# Reshaping a nanobody against a cupin domain

The surface covered by this nanobody lay mostly on the β-strands of its target, a cupin type-2 domain-containing protein from Burkholderiaceae. Together with a few adjoining loop residues, those strands presented a mixture of hydrophobic, polar and charged side chains.

Target sequence: MSELAIDKPGFFKKDELPTQVNQAQMVQQLLTGRNGMVVWSKIKAGTFTAAHTHHNEQITWVISGRMDFRLGDEKRTCVAGDLLLIPGNVEHEVLYVDECEIIEFFTPPRLDLFPAAAHSVFGI

Starting nanobody: QVQLVESGGGLVQAGGSLRLSCAASGRTSSIYAMGWFRQAPGKEREFVAAIFFSGGSTYYADSVKGRFTISRDNAKNTVYLQMNSLKPEDTAVYYCAANVTSYGTVGTPEQYDYWGQGTQVTVSS

Predicted starting complex, target first:
Amino acid sequence: MSELAIDKPGFFKKDELPTQVNQAQMVQQLLTGRNGMVVWSKIKAGTFTAAHTHHNEQITWVISGRMDFRLGDEKRTCVAGDLLLIPGNVEHEVLYVDECEIIEFFTPPRLDLFPAAAHSVFGI
Amino acid sequence: QVQLVESGGGLVQAGGSLRLSCAASGRTSSIYAMGWFRQAPGKEREFVAAIFFSGGSTYYADSVKGRFTISRDNAKNTVYLQMNSLKPEDTAVYYCAANVTSYGTVGTPEQYDYWGQGTQVTVSS
């Protein structure tokens, strides 16, 4: 992140946002405000994320590819155009069957995606 | 610690079938996925199939789709590879592998933490 200025209004282009690679090798670009965050991710076929929870409410929008998604006890294969609402603390897991592109929204922002030094802008 | 023991390999004529088994023991509650890889002489180890323990989703290399089926029994901790319509190019040592990491890529050998000793499959023409 070149700068985290969540109280400054601005206009952005996705391709100009810093790119990062997470531990699961997802290529990500993020934009966050004080109360919400958007994450764009490009994900290799065969990538998986084991069952987990977080307090943040999540909306996942499948842009391309196929994924097997479990929300609590419910399973579904999701494809382009599908949207998922994952309330806070609902267990979920996913396997990306194909190369996938997704956009995800979190409220409140996922602080674990930022260095600890940047957390002060959130008042914590 | 997870131990994996393969069985079921052998000699079979082209067009025949074999069923491989992989029994997992030890700290099996930590397993997220199990898979099969194979290695023919002079070749790199290649992905064959994988099954996820949560949800039971399965994945196959293109070269075996429609011919091989990976499955897991109701008692769990044992996975099977049903190999039908076998071809001479399926001849290889077949290895069972287990992933205990909360993320990864099913077709990548480096993503698997535990490996069996391998079982030979030989398909004669």

Nothing was measured at the bench; all structures and effects on binding were computed predictions. Each design was made from the best one so far, called the baseline, and compared with it. All substitutions were in the nanobody, and residues are numbered sequentially along each chain, without an antibody numbering scheme.

## The CDR2 and CDR3 loops

The first design put aspartate in place of Ser54 in CDR2, with lysine in place of Tyr103 and alanine in place of Val106 in CDR3. It was predicted to diminish binding. Neither it nor the starting nanobody could be placed reliably on the target, so no contacts explained the loss.

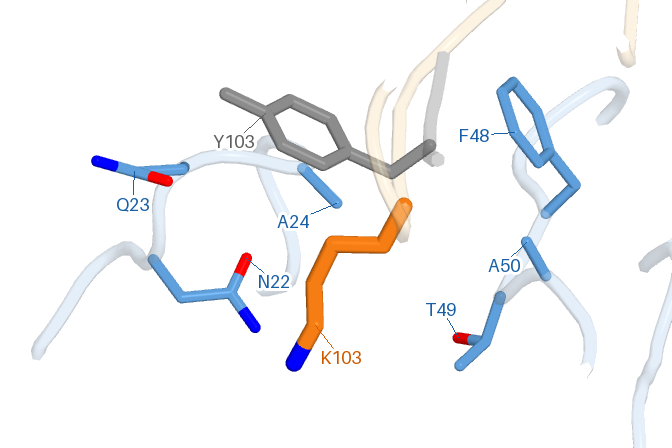
Lysine in place of Tyr103, with the old side chain in gray, the new one in orange and target residues, including Gln23, Ala24 and Phe48, in blue. Each close-up shows one of several predicted models, with close polar atoms joined by dashes; the text goes by what most predictions agree on, which may be fewer bonds.

Glutamate in place of Gly55 and methionine in place of Tyr59 in CDR2, plus glutamine in place of Asn99 in CDR3, were also predicted to diminish binding. The nanobody's position remained uncertain, as did the cause.

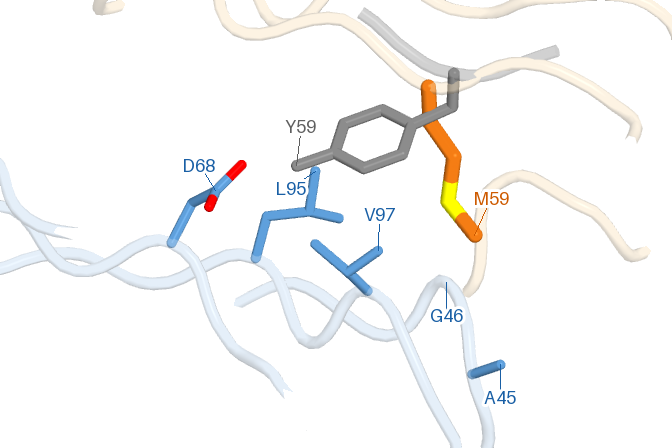
Methionine in place of Tyr59, with target residues Gly46, Leu95 and Val97.

Another design combined glycine in place of Ser54, tryptophan in place of Tyr59 and, in CDR3, serine in place of Gly104. Predicted binding diminished, again with no dependable structure to interpret, and the starting sequence stayed the baseline.

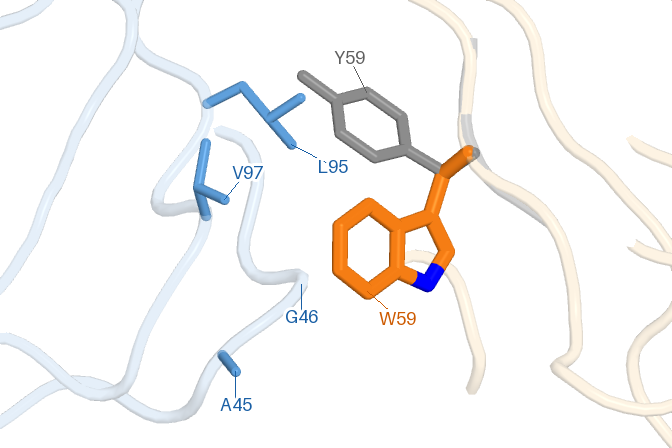
Tryptophan in place of Tyr59, with the old binder overlaid on the new pose near target residues Gly46, Leu95 and Val97.

Leucine in place of Phe52, in CDR2, was predicted to boost binding. The nanobody now took up a well-defined position, with Leu52 resting against the target's Phe48. Leucine is hydrophobic but smaller than phenylalanine and may have fitted better beside that ring, although the old contacts were unknown. Leu52 was carried forward.

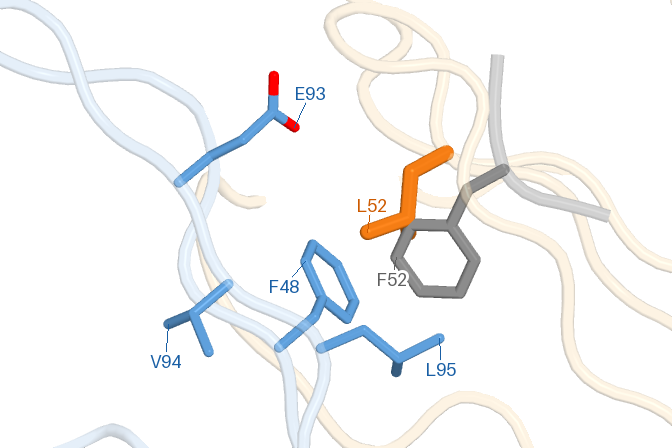
Leucine in place of Phe52, with target residues Phe48, Glu93 and Leu95.

With tyrosine in place of Gly104, binding was predicted to diminish sharply. In the baseline, this CDR3 glycine shared a backbone-to-backbone hydrogen bond with the target's Phe48; with tyrosine, the complex could no longer be modelled with confidence. Such a close approach between main chains probably left little room for a ring.

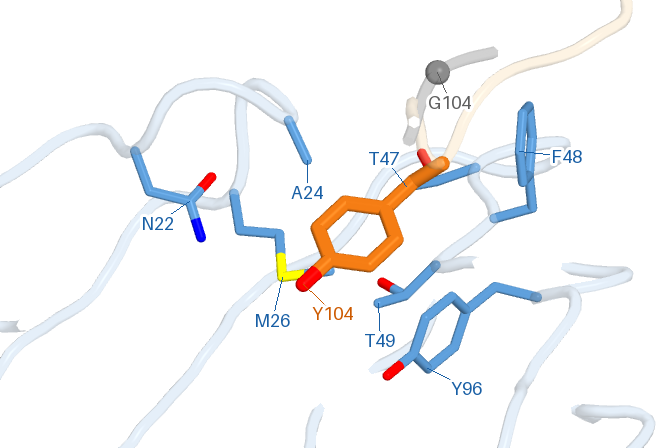
Tyrosine in place of Gly104, overlaid on the earlier design's pose near target residues Thr47, Phe48 and Thr49.

## CDR2 and the strands around the target's Arg70 and Leu95

Serine in place of Gly55, together with phenylalanine in place of Ser57, was predicted to boost binding greatly. Ser57 had touched only Leu95 on the target, whereas Phe57 lay across Asp68, Phe69, Arg70, Lys75 and Leu95. A broad ring can cover both hydrophobic residues and the carbon stems of charged ones, which may explain its fit here. Ser55 kept glycine's backbone hydrogen bonds to the target's Lys75 and Glu93, and added close contact and a further hydrogen bond with Glu93. Both substitutions entered the baseline.

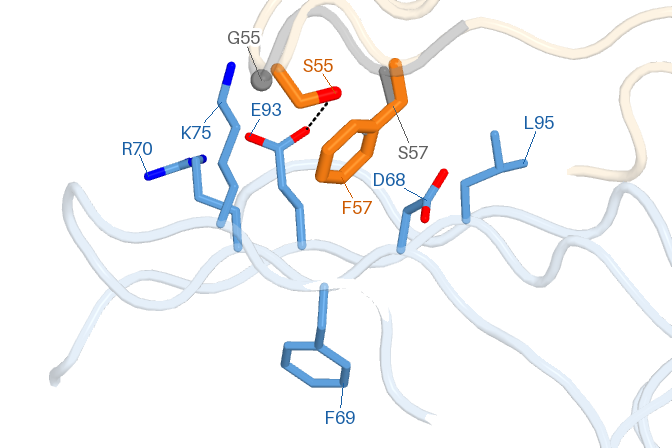
Phenylalanine in place of Ser57 and serine in place of Gly55, with target residues Asp68, Phe69, Arg70, Lys75, Glu93 and Leu95.

Putting glycine back in place of Ser55 left predicted binding about the same. The serine's extra contacts with the target's Glu93 disappeared, while the backbone bonds survived. This reversion separated the previous pair and pointed to Phe57 as the main source of the gain. The baseline kept Ser55.

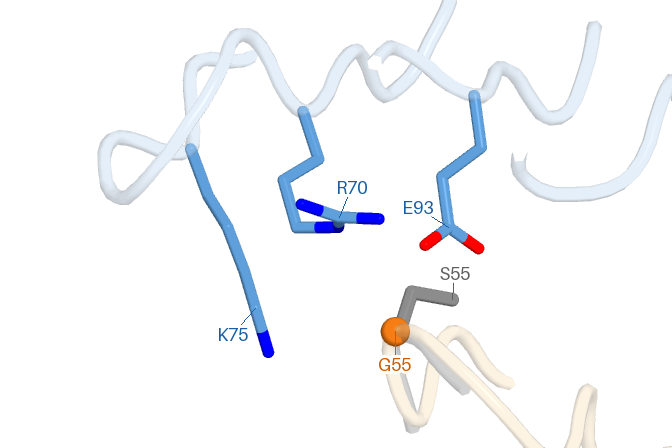
Glycine in place of Ser55, with target residues Arg70, Lys75 and Glu93.

The next design carried alanine in place of Ser55, serine in place of Phe57 and, in CDR3, valine in place of Ser102. It was predicted to diminish binding severely. Position 57 shrank back to touching the target's Leu95 alone, and Ala55 lacked serine's additional hydrogen bond to Glu93. Val102 preserved the main-chain bond with the target's Ala50, leaving the missing ring as the likeliest cause.

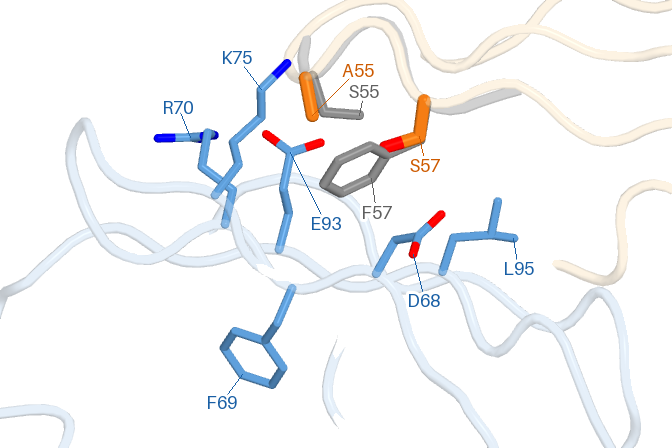
Serine in place of Phe57 and alanine in place of Ser55, with target residues Arg70, Glu93 and Leu95.

Glycine in place of Tyr32 in CDR1, paired with lysine in place of Ser55, greatly diminished predicted binding. The contact between Tyr32 and the target's Ala50 vanished. Lys55 reached the target's Arg70 and formed a salt bridge with Asp73, but let go of Glu93, which the nanobody's Phe57 now touched. Either substitution could have been responsible, and the new salt bridge did not rescue the pair.

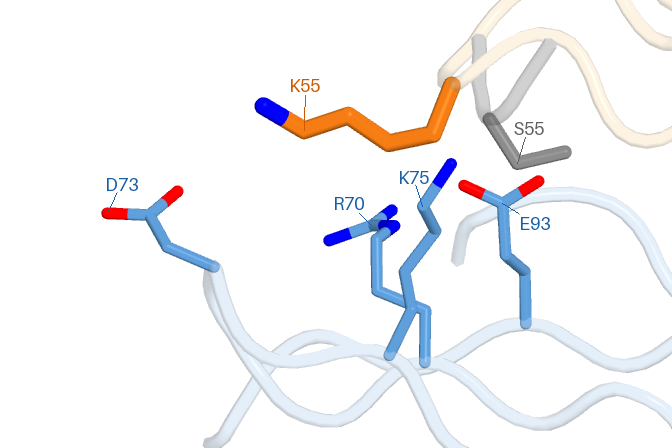
Lysine in place of Ser55, with target residues Arg70, Asp73, Lys75 and Glu93.

For aspartate in place of Ser55 and leucine in place of Phe57, the prediction was much diminished binding. Asp55 traded serine's hydrogen bonds for a salt bridge with the target's Arg70, bringing its negative charge close to that of Glu93. Leu57 reached only Asp68 and Leu95 on the target. Charge repulsion and reduced coverage may both have contributed.

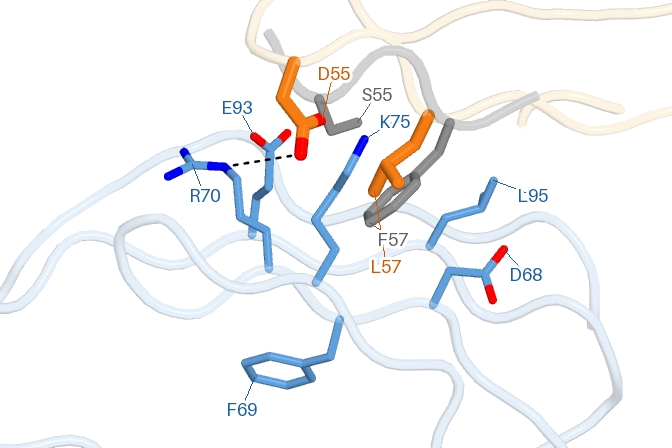
Leucine in place of Phe57 and aspartate in place of Ser55, with target residues Asp68, Arg70, Glu93 and Leu95.

Arginine in place of Ser54 and lysine in place of Ser55 were predicted to diminish binding steeply. Both serines had been hydrogen-bonded to the target's Glu93. Arg54 merely grazed that glutamate, and Lys55 touched only the target's Arg70. Positive charges might seem a natural match for Glu93, but these long side chains apparently could not reproduce the serines' close fit.

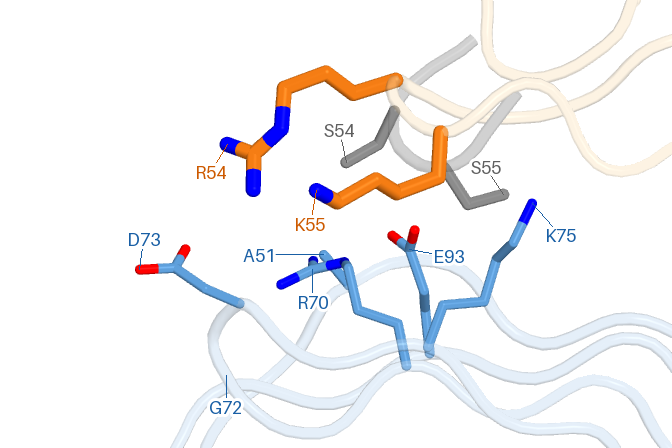
Lysine in place of Ser55 and arginine in place of Ser54, with target residues Arg70, Asp73, Lys75 and Glu93.

A design with glutamine in place of Ser55 and leucine in place of Tyr59 made little difference to predicted binding and was not kept. Gln55 lay against the target's Arg70, Lys75 and Glu93, retaining a backbone bond only to Lys75. Leu59 touched the target's Val97 but gave up tyrosine's contacts with Gly46 and Leu95, and the nanobody's Phe57 lost contact with Arg70. Meanwhile, its Tyr32 and Leu52 reached the target's Phe48 and Leu95, respectively, perhaps offsetting those losses.

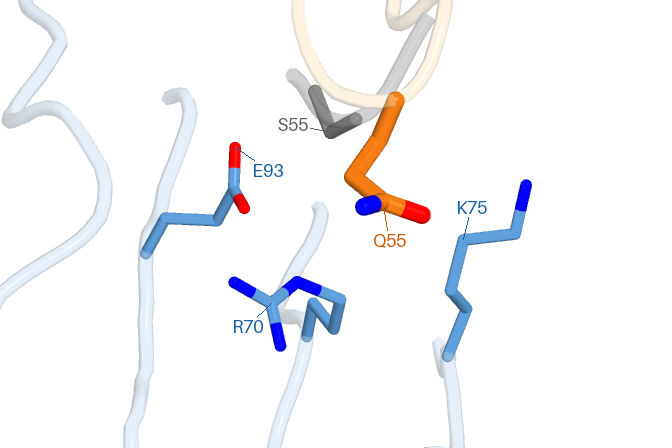
Glutamine in place of Ser55, with target residues Arg70, Lys75 and Glu93.

## CDR3, CDR2 and the surface around the target's Phe48 and Leu95

Lysine in place of Phe57, with isoleucine in place of Thr105 in CDR3, was predicted to diminish binding greatly. Thr105 had rested on the target's Gly46 and formed a hydrogen bond with Thr47. The design removed both the threonine hydroxyl and the CDR2 ring, but its placement was too uncertain to show what the new side chains did.

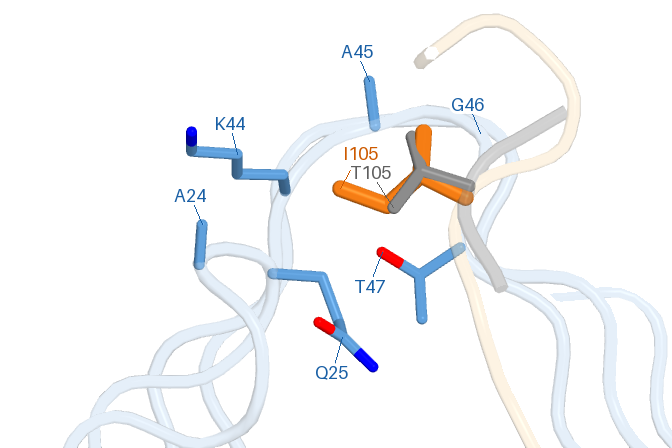
Isoleucine in place of Thr105, with target residues Ala45, Gly46 and Thr47.

On its own, isoleucine in place of Gly104 sharply diminished predicted binding. The main-chain bond with the target's Phe48 persisted, and Ile104 also leaned on that residue. Around it, the nanobody's Ala33 and Val106 lost contact with Phe48, while its Tyr32 gained that contact and Leu52 reached the target's Leu95. The branched side chain seemed to disturb a snug arrangement that glycine had allowed.

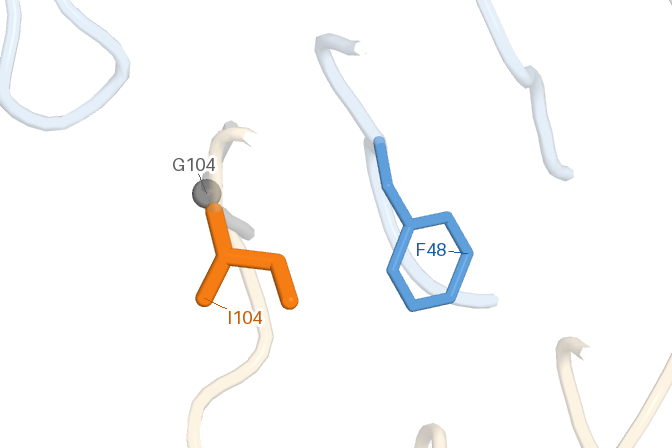
Isoleucine in place of Gly104, with the target's Phe48.

With valine in place of Thr58 in CDR2, predicted binding was essentially unchanged, and the baseline stood. Both residues only brushed the target's Leu95, so exchanging a hydroxyl for a methyl group probably had little to act on.

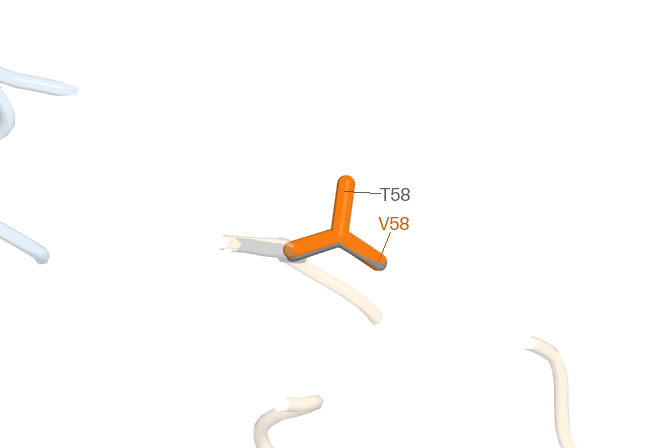
Valine in place of Thr58, with no target residue near enough to be drawn.

Glycine in place of Ser55, serine in place of Phe57 and valine in place of Ser102 were together predicted to diminish binding heavily. Gly55 kept only its backbone bonds, Ser57 touched only the target's Leu95, and the nanobody's Tyr59 slipped away from that leucine. Val102 held its main-chain bond and added contact with the target's Ala50. Since Gly55 alone had been neutral, suspicion again fell on the loss of Phe57, though Val102 had not been examined separately.

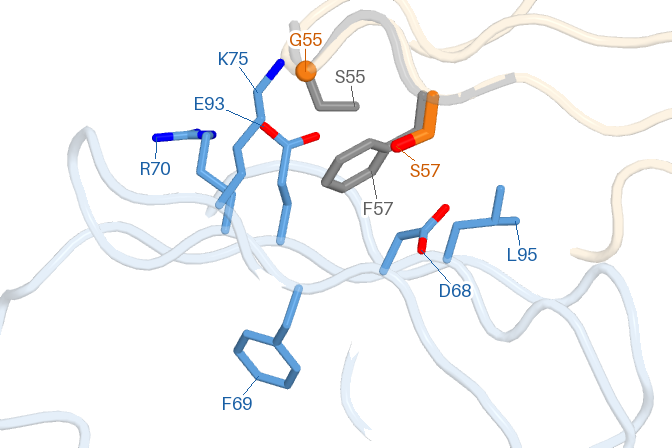
Serine in place of Phe57 and glycine in place of Ser55, with target residues Arg70, Lys75, Glu93 and Leu95.

Within CDR3, lysine in place of Val100, threonine in place of Gly107 and isoleucine in place of Gln111 were predicted to boost binding. None of the old residues had made lasting contact with the target, and of the new ones only Ile111 even skimmed its Phe48. Elsewhere, the nanobody's Tyr32 gained contact with Phe48, and Tyr59 with the target's Ala45. An indirect effect on loop shape was plausible, but the contacts did not single out a cause. All three substitutions joined the baseline.

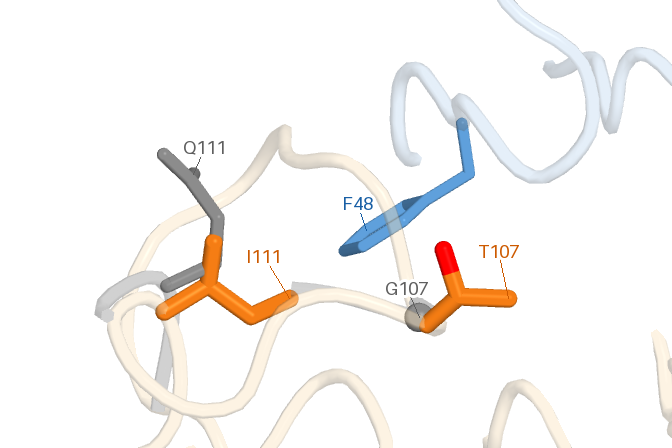
Isoleucine in place of Gln111 and threonine in place of Gly107, with the target's Phe48.

Valine in place of Ala33 in CDR1, combined with arginine in place of Gly104, diminished predicted binding. Val33 still touched the target's Phe48, and Arg104 kept the main-chain bond to it. In CDR2, however, Ser54 moved its hydrogen bond and Ser55 its packing from the target's Glu93 to Arg70. Added bulk near Phe48 may have shifted the nanobody, although the two substitutions' effects could not be separated.

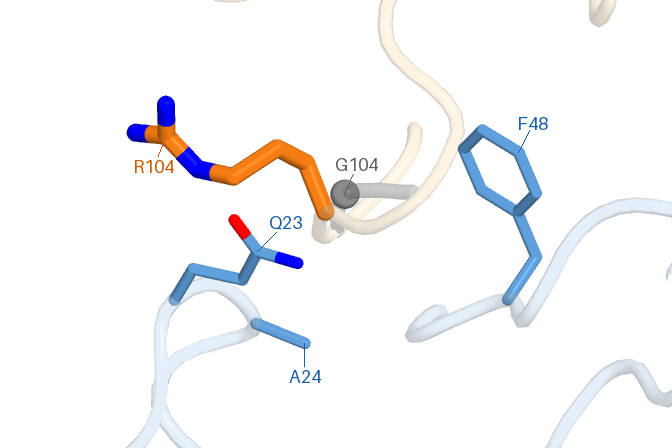
Arginine in place of Gly104, with target residues Gln23, Ala24 and Phe48.

## The whole interface

The best design overall carried Leu52, Ser55 and Phe57 in CDR2, and Lys100, Thr107 and Ile111 in CDR3. Together these were predicted to boost binding greatly over the starting nanobody, and the interface was modelled with confidence.

Best design: QVQLVESGGGLVQAGGSLRLSCAASGRTSSIYAMGWFRQAPGKEREFVAAILFSSGFTYYADSVKGRFTISRDNAKNTVYLQMNSLKPEDTAVYYCAANKTSYGTVTTPEIYDYWGQGTQVTVSS

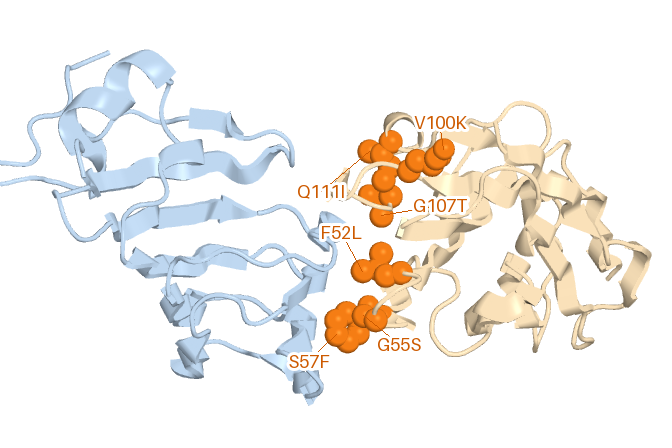
The whole final complex, with the target in pale blue, the nanobody in pale orange and side chains that differ from the start as orange spheres.

The predictions favored two features of CDR2 most clearly: leucine rather than phenylalanine at position 52, beside the target's Phe48, and an aromatic ring at 57, spanning the target's Asp68, Phe69, Arg70, Lys75 and Leu95. Serines at 54 and 55 suited the target's Glu93, though 55 also tolerated glycine and, alongside Leu59, glutamine. Tyr59 covered the target's Ala45, Gly46, Leu95 and Val97 but did not appear essential.

In CDR3, they favored a close main-chain fit, with Ser102, Gly104 and Val106 hydrogen-bonded to the backbone of the target's Ala50, Phe48 and Gly46, respectively. Tyr103 and Thr105 added hydrogen bonds to the target's Gln23 and Thr47, while Tyr32 and Ala33 of CDR1 helped surround Phe48. Lys100, Thr107 and Ile111 were supported only as a set.

The changes to avoid were a bulky side chain at nanobody position 104 and loss of the ring at 57. Charged residues at 54 or 55 also called for caution: every design carrying one was predicted to diminish binding, even with a new salt bridge, although each contained other substitutions too.